A nanobody against a Hyphomicrobiales cupin

An arginine stands out on this face of the target, a cupin from Hyphomicrobiales, placing a positive charge beside a polar loop of aspartate and asparagine. The binder is a 122-residue nanobody, and both chains are numbered sequentially. All structures and outcomes here come from computation, with no affinity measured.

Target: MIDFLTFAHLADIDLGELSPKPTSFEGDQREAARDLWASEDGRVEIGVWECTPGRFTASRDNNSEICHIVSGRVSLHGADGRVQEVGPGELLVLPLGWKGEWTIHEHTRKLYVLHHKG

Starting nanobody: QVQLQESGGGSVQPGGSLTLSCAASGYTISRHNFGWFRQAPGKENEGVAAIRSFNGRTTYADSVKGRFTISRDNAKDTVYLRMNSLKPEDTAIYYCASSLSLSLDGPDDAYWGQGTQVTVSS

Predicted starting complex, target first:
């Protein structure tokens, strides 16, 4: 049967043990994530992610990402020096090919939607 | 610190079999996606096989479908690549990668192993 799915309590579902963020360069950041759903062809993924305060580099070499900040507060640093703060209730899109940095100002949770190329 | 260590490479004749292992330390693999990638001399890195933490779903490059099998053992924090019916074109350095976001096109923001050599020649 084809039907809808729902996922409750995104702000406090268990994401498992935090592990070191590989691209962290400030704050010895740790992260966790939990995939909630993936499309049948594997091209779309939805999940929840969390990260401790600090700064890390990121790139979207292989997918684009839509993020909704569930709790916390972050800033995105673009390649041309643009900086934009994003907080709860706000949406962020990282297109395929994007490179930059994140500042995590306080422990942050986000809902993510990934769209893989190819 | 988080570390991935590949093992199980070596030399075999065409038609032979090998099983590669990727042991993870410094974190628990149950929430991570894993993939095997390879780089042959003079060629670009290519994805071989991937396995999802979410649902255990596997994907394979067309060139290895039916011959290679990726699997995971969460109790041992180890991911495997079972390679059957090996061909000379499978000769490469094989790398394990781990990320929260990974596909055959490559991982983003990943941990990588050091690589293990597989050589298939008569």
């Amino acid at each position: 049967m084809i039907d809808f799915l729902t996922f409750a309590h995104l702000a406090d579902i268990d994401l498992g043990e935090l592990s070191p963020k590989p691209t962290s360069f400030e704050g010895d950041q740790r992260e966790a994530a939990r995939d909630l759903w993936a499309s049948e062809d594997g091209r779309v993924e939805i999940g929840v992610w969390e990260c401790t305060p600090g700064r890390f580099t990121a790139s979207r070499d292989n997918n684009s990402e839509i993020c909704h900040i569930v709790s916390g507060r972050v800033s995105l640093h673009g390649a041309d020096g643009r900086v934009q703060e994003v907080g709860p209730g706000e949406l962020l899109v990282l297109p395929l090919g994007w490179k930059g940095e994140w500042t995590i100002h306080e422990h942050t949770r986000k809902l993510y939607v990934l769209h893989h190329k190819g | 610190q988080v570390q991935l260590q590949e093992s199980g490479g070596g030399s075999v004749q065409p038609g032979g079999s090998l099983t590669l292992s990727c042991a993870a330390s410094g974190y628990t693999i149950s929430r991570h996606n894993f993939g095997w990638f390879r780089q042959a001399p003079g060629k670009e890195n290519e994805g071989v096989a991937a396995i999802r933490s979410f649902n255990g779903r596997t994907t394979y490059a067309d060139s290895v479908k039916g011959r290679f099998t990726i699997s995971r053992d969460n109790a041992k924090d180890t991911v495997y690549l079972r390679m059957n019916s090996l061909k000379p074109e499978d000769t490469a350095i094989y790398y394990c990668a781990s990320s929260l976001s990974l596909s055959l096109d490559g991982p983003d923001d990943a941990y990588w192993g050091q690589g293990t050599q597989v050589t298939v020649s008569s």

The nanobody's CDR3 loop lies against target Arg60 and the adjoining Asp61, Asn62 and Asn63. CDR2 meets the target's strand from Asp35 to Ala38, and CDR1 sits near target Arg34. Each mutant is made from the current lead, initially the starting nanobody, and compared with it.

Mutant 1. Arg52Asn + Ala110Phe is predicted to be harmful. Arg52 in CDR2 forms a salt bridge with target Glu45 and a hydrogen bond to the target's Gly42 backbone, while Ala110 only grazes target Pro22. The mutant cannot be placed reliably. Shorter, uncharged asparagine cannot keep a salt bridge, though the added bulk at 110 may also matter.

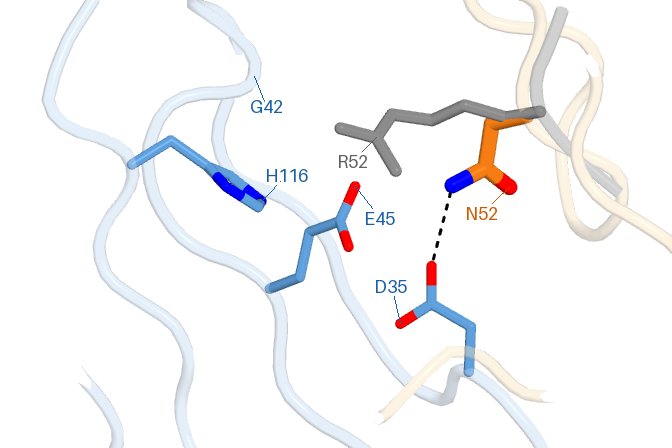
Arg52Asn near target Gly42 and Glu45, with the old side chain gray, the new one orange and target residues blue. Here and below, any dashes link polar atoms that lie close in one sampled model; the discussion ignores those that don't recur across predictions.

Mutant 2. Asp108Phe + Tyr111Lys gives a poorer predicted binder. In CDR3, Asp108 hydrogen-bonds to target Asn62, Asn63 and the Asp61 backbone, and Tyr111 rests on target Pro22 while bonding to the Pro20 backbone. No dependable pose emerges. Phenylalanine's side chain cannot make those hydrogen bonds, making it a plausible culprit.

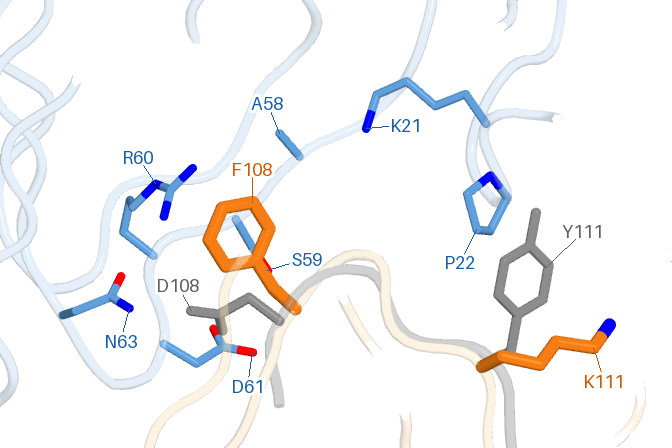
Asp108Phe + Tyr111Lys with target Pro22, Arg60, Asp61 and Asn63.

Mutant 3. Tyr27Arg + Gly106Arg is predicted to be harmful. Tyr27 in CDR1 only brushes target Ser19, but the backbone of Gly106 in CDR3 hydrogen-bonds to target Asn62. The new pose is uncertain. Glycine permits close approach and unusual backbone angles, which arginine may prevent, although neither substitution is tested alone.

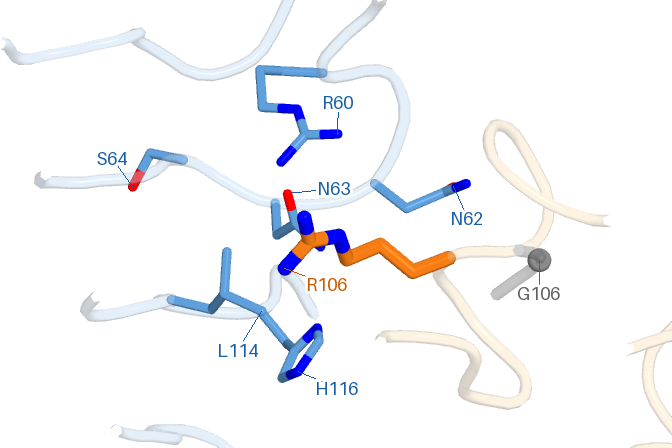
Gly106Arg, laid onto the earlier design's pose, near target Arg60, Asn62 and Asn63.

Mutant 4. Asp109His alone makes a poorer predicted binder. This CDR3 aspartate pairs with target Arg60 and lies against Thr23, whereas the histidine mutant has no trustworthy pose. Histidine is mostly neutral, so the likely cause is the missing negative charge.

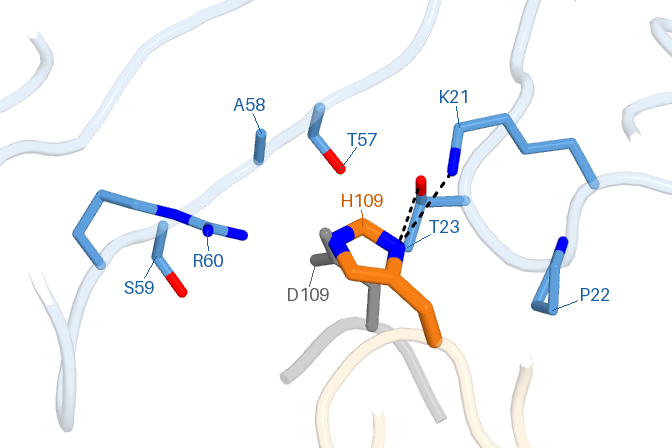
Asp109His near target Lys21, Thr23 and Arg60.

Mutant 5. Asp108Trp + Asp109Glu is predicted to do harm. With no settled pose, we can reason only from the old contacts. Glutamate keeps the charge that faces target Arg60, so suspicion falls on the bulky tryptophan, which displaces aspartate's hydrogen bonds to the target's polar loop.

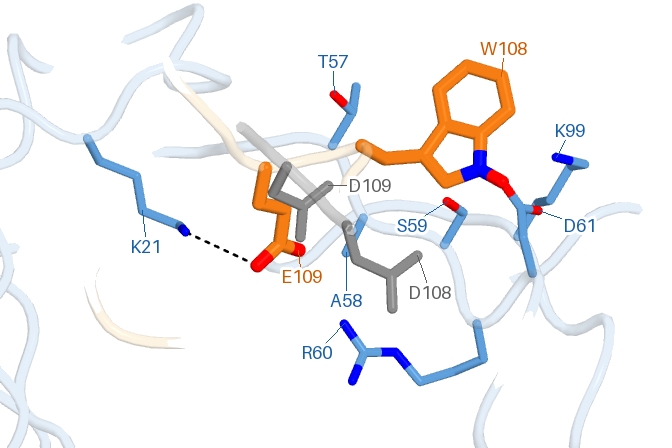
Asp108Trp + Asp109Glu with target Lys21, Arg60 and Asp61.

Mutant 6. Asn33Met + Tyr111Gln is predicted to be harmless but brings no gain, so the current lead stays. Asn33 in CDR1 has only marginal contact with target Asp35 and Glu45, while Tyr111 covers target Pro22. The mutant's pose is unreliable, so contacts cannot explain the tie.

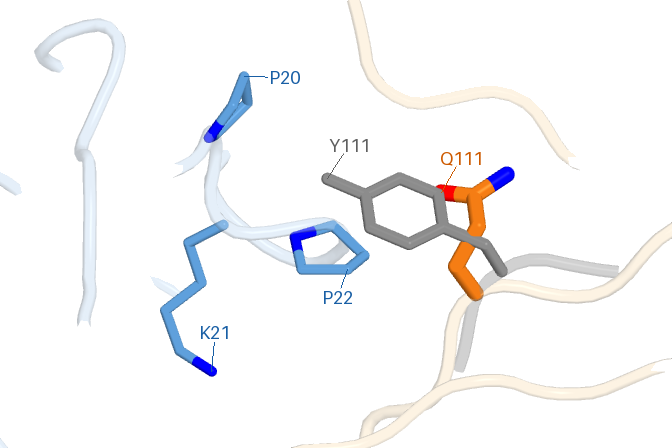
Tyr111Gln beside target Pro20, Lys21 and Pro22.

Mutant 7. With Asp109Leu + Tyr111Leu, the nanobody is a poorer predicted binder. Its placement is again doubtful. Leucine cannot form the salt bridge to target Arg60 or tyrosine's hydrogen bond to target Pro20, and mutant 4 suggests the first loss could suffice.

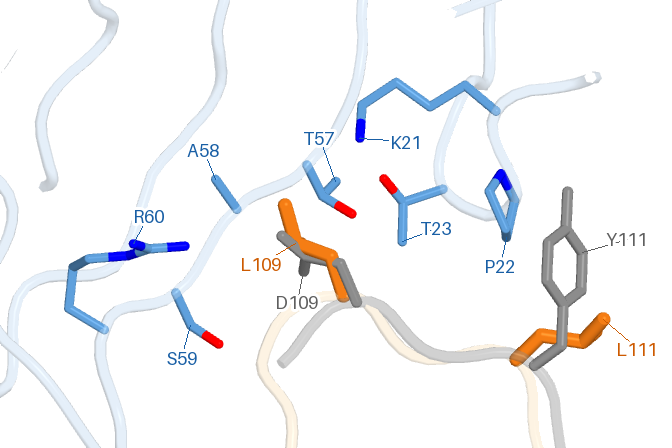
Asp109Leu + Tyr111Leu near target Pro22, Thr23 and Arg60.

Mutant 8. Asn33Gly + Tyr111Ser leaves predicted binding about level and is not kept. Gly33 makes no lasting contact, Ser111 only skims target Pro22, and binder Asp109 leaves target Thr23. Possibly in compensation, binder Tyr27 settles against target Ser19 and binder Asp105 bonds to the target's Gly118 backbone. Tyr111 therefore looks replaceable.

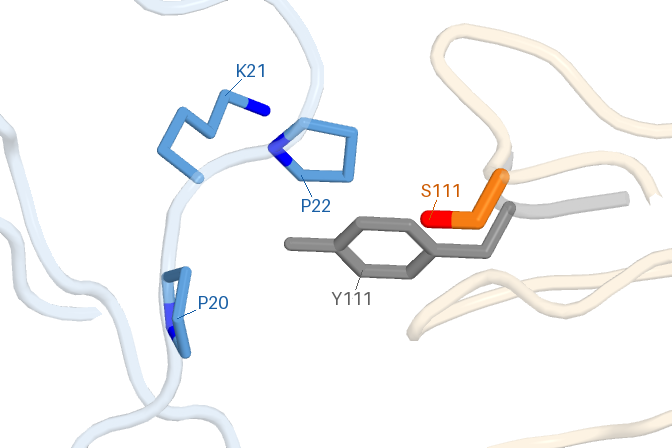
Tyr111Ser beside target Pro20, Lys21 and Pro22.

Mutant 9. Phe54Tyr + Asp109Glu is predicted to be harmless, without displacing the current lead. In CDR2, Tyr54 keeps phenylalanine's contacts with target Asp35, Leu36 and Trp37 but loses Ala38. Glu109 retains the salt bridge to target Arg60 and also reaches Lys21. Either acid thus seems acceptable at 109, which further implicates the tryptophan in mutant 5.

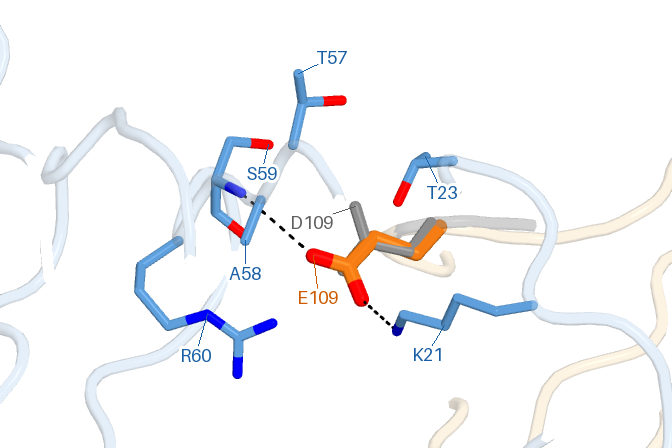
Asp109Glu with target Lys21, Thr23, Ala58 and Arg60.

Mutant 10. Arg31Asn + Asp105Asn is predicted to be helpful and becomes the current lead. Arg31 in CDR1 holds a positive charge near target Arg34; Asn31 removes that pairing and hydrogen-bonds to the target's Leu15 backbone. In CDR3, Asn105 keeps aspartate's contact with target Lys117 and adds a bond to its backbone. Binder Tyr27 also meets target Ser19. Both reduced repulsion and the new bonds may contribute.

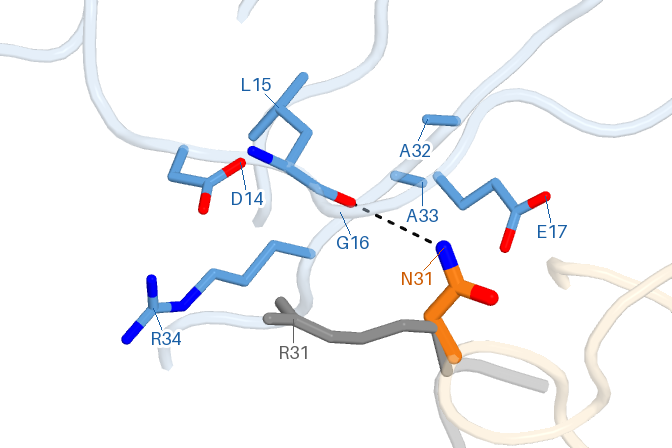
Arg31Asn near target Leu15 and Arg34.

Mutant 11. Thr28Ala + Asn31Pro + Leu100Trp + Asp109Tyr is predicted to be very harmful. The substitutions remove Thr28's hydrogen bond to target Glu17, Asn31's to target Leu15 and Asp109's salt bridge to target Arg60. They also put a large ring where Leu100 meets target Glu31 and Ala33. No credible pose remains, and blame cannot be divided.

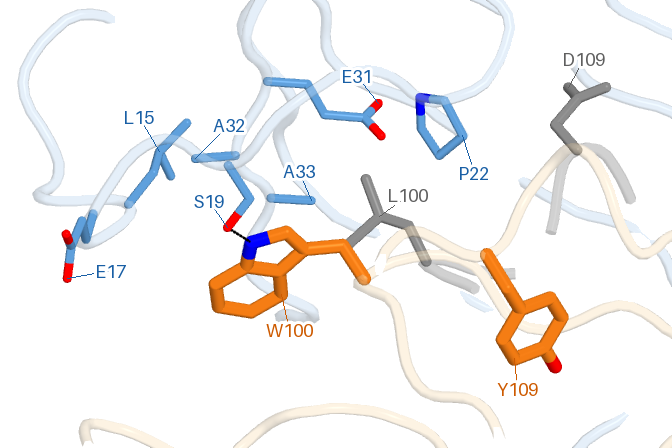
Leu100Trp + Asp109Tyr with target Pro22, Glu31, Ala32 and Ala33.

Mutant 12. Leu100Phe yields a better predicted binder and is carried forward. At this CDR3 position, phenylalanine keeps leucine's contacts with target Glu31 and Ala33 and extends to Ala32. The small alanines probably leave room for a flat ring to cover more of the strand. As a lone substitution, it earns the credit.

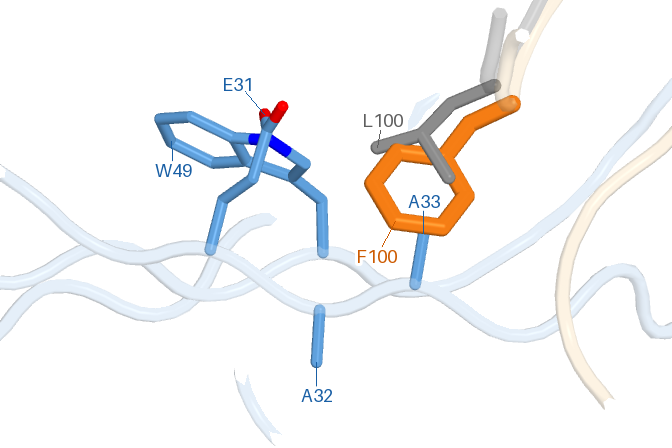
Leu100Phe against target Glu31, Ala32 and Ala33.

Mutant 13. Asn31Thr + Asp108Gly is predicted to be harmful. Neither new residue holds a stable contact, so the bonds to target Leu15 and the Asp61–Asn63 loop disappear. Binder Ser101, Pro107 and Asp109 also lose hydrogen bonds, suggesting that Asp108 helps position the surrounding CDR3.

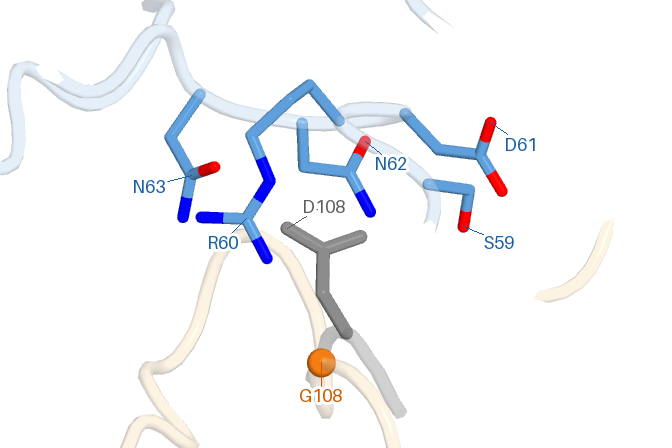
Asp108Gly beside the target stretch from Ser59 to Asn63.

Mutant 14. Phe54Tyr + Phe100Ala + Pro107Lys + Asp108Gly is a poorer predicted binder. The pose shifts, with Tyr54 moving from target Asp35–Trp37 to Arg34 and Ala100 losing target Ala33. Lys107 and Gly108 give up their predecessors' bonds to target Asn62. Fresh contacts, including binder Asn105 with target Asn62 and His116, apparently do not compensate.

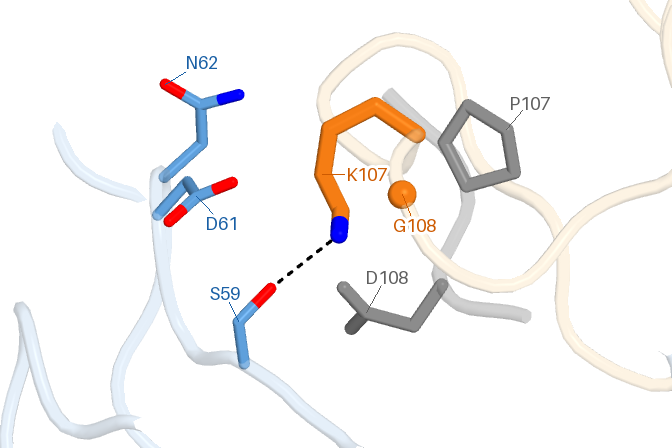
Pro107Lys + Asp108Gly near target Ser59, Asp61 and Asn62, with the old binder laid onto the new pose.

Mutant 15. Phe54Leu + Tyr111Phe is predicted to be helpful, giving a new current lead. Leu54 covers the same target Asp35–Trp37 stretch, so an aromatic ring seems unnecessary there. Phe111 loses the hydrogen bond to target Pro20 but lies against both Pro20 and Pro22. Binder Asn31 gains a bond to the target's Ala33 backbone. These modest changes do not clearly explain the gain.

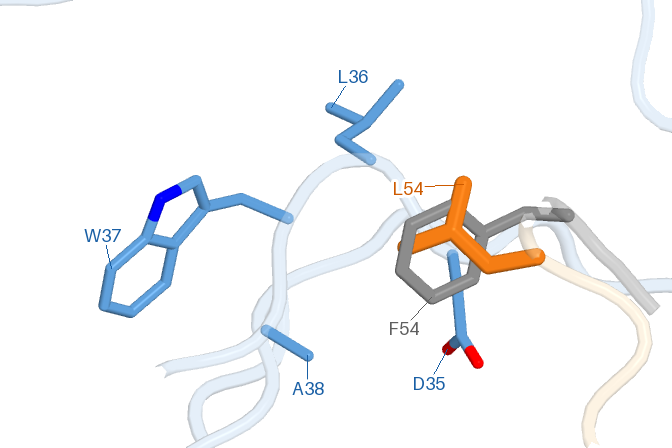
Phe54Leu against target Asp35, Leu36, Trp37 and Ala38.

Mutant 16. Asn33Asp + Thr58Ala + Ser103Thr + Phe111Tyr produces a better predicted binder and takes over as the current lead. The restored Tyr111 hydrogen-bonds to target Ser19 and the Pro20 backbone. Thr103 touches target His116 as serine did, and position 58 stays without steady contact. Asp33 sits near the like charges of target Asp35 and Glu45, and binder Arg52 loses a salt bridge to Asp35 while bonding to target Gly42. The set may succeed despite Asp33, but no member is isolated.

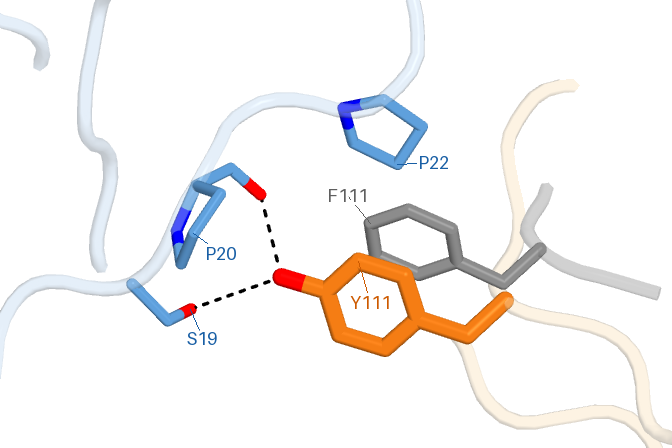
Phe111Tyr with target Ser19, Pro20 and Pro22.

Mutant 17. Asn31Asp + Leu54Trp + Phe100Pro + Asp108Gly is a far poorer predicted binder. It has no convincing pose. Proline removes the ring on target Glu31–Ala33, and glycine removes Asp108's hydrogen bonds and the salt bridge it now makes with target Arg60. Asp31 lacks the amide that can donate bonds to the target backbone, and Trp54 may crowd the strand. Any of these could contribute.

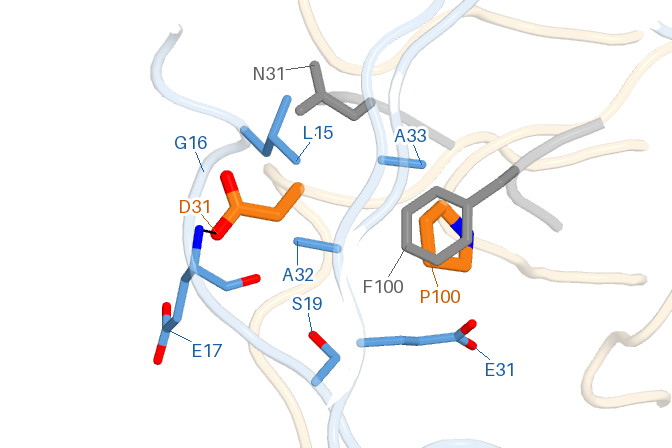
Asn31Asp + Phe100Pro near target Leu15, Glu31, Ala32 and Ala33.

The best design is mutant 16, a far better predicted binder than the start, with a confidently modelled interface. It carries Arg31Asn + Asn33Asp + Phe54Leu + Thr58Ala + Leu100Phe + Ser103Thr + Asp105Asn.

Final nanobody: QVQLQESGGGSVQPGGSLTLSCAASGYTISNHDFGWFRQAPGKENEGVAAIRSLNGRATYADSVKGRFTISRDNAKDTVYLRMNSLKPEDTAIYYCASSFSLTLNGPDDAYWGQGTQVTVSS

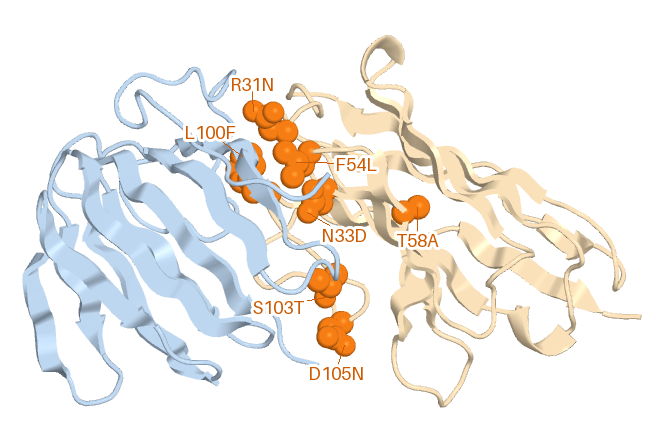
The whole final complex, target pale blue and binder pale orange, with side chains that differ from the start as orange spheres.

The predictions favor an acidic CDR3 facing the target's Arg60 and Lys21. Binder Asp108 ties into Arg60 and the polar loop, and position 109 suits aspartate or glutamate, with Asp109 finally pairing with Lys21. The predictions also favor Phe100 over the target's Glu31–Ala33 strand, leucine or a similar nonpolar group at 54, and Arg52 opposite target Glu45. Neutral asparagines at 31 and 105 suit the exposed target backbone, while 111 is tolerant, with tyrosine fitting target Ser19, Pro20 and Pro22.

The predictions disfavor removing the charge at 109 and, on evidence from combined substitutions, replacing Asp108, enlarging Gly106 or placing a positive charge at 31 beside target Arg34.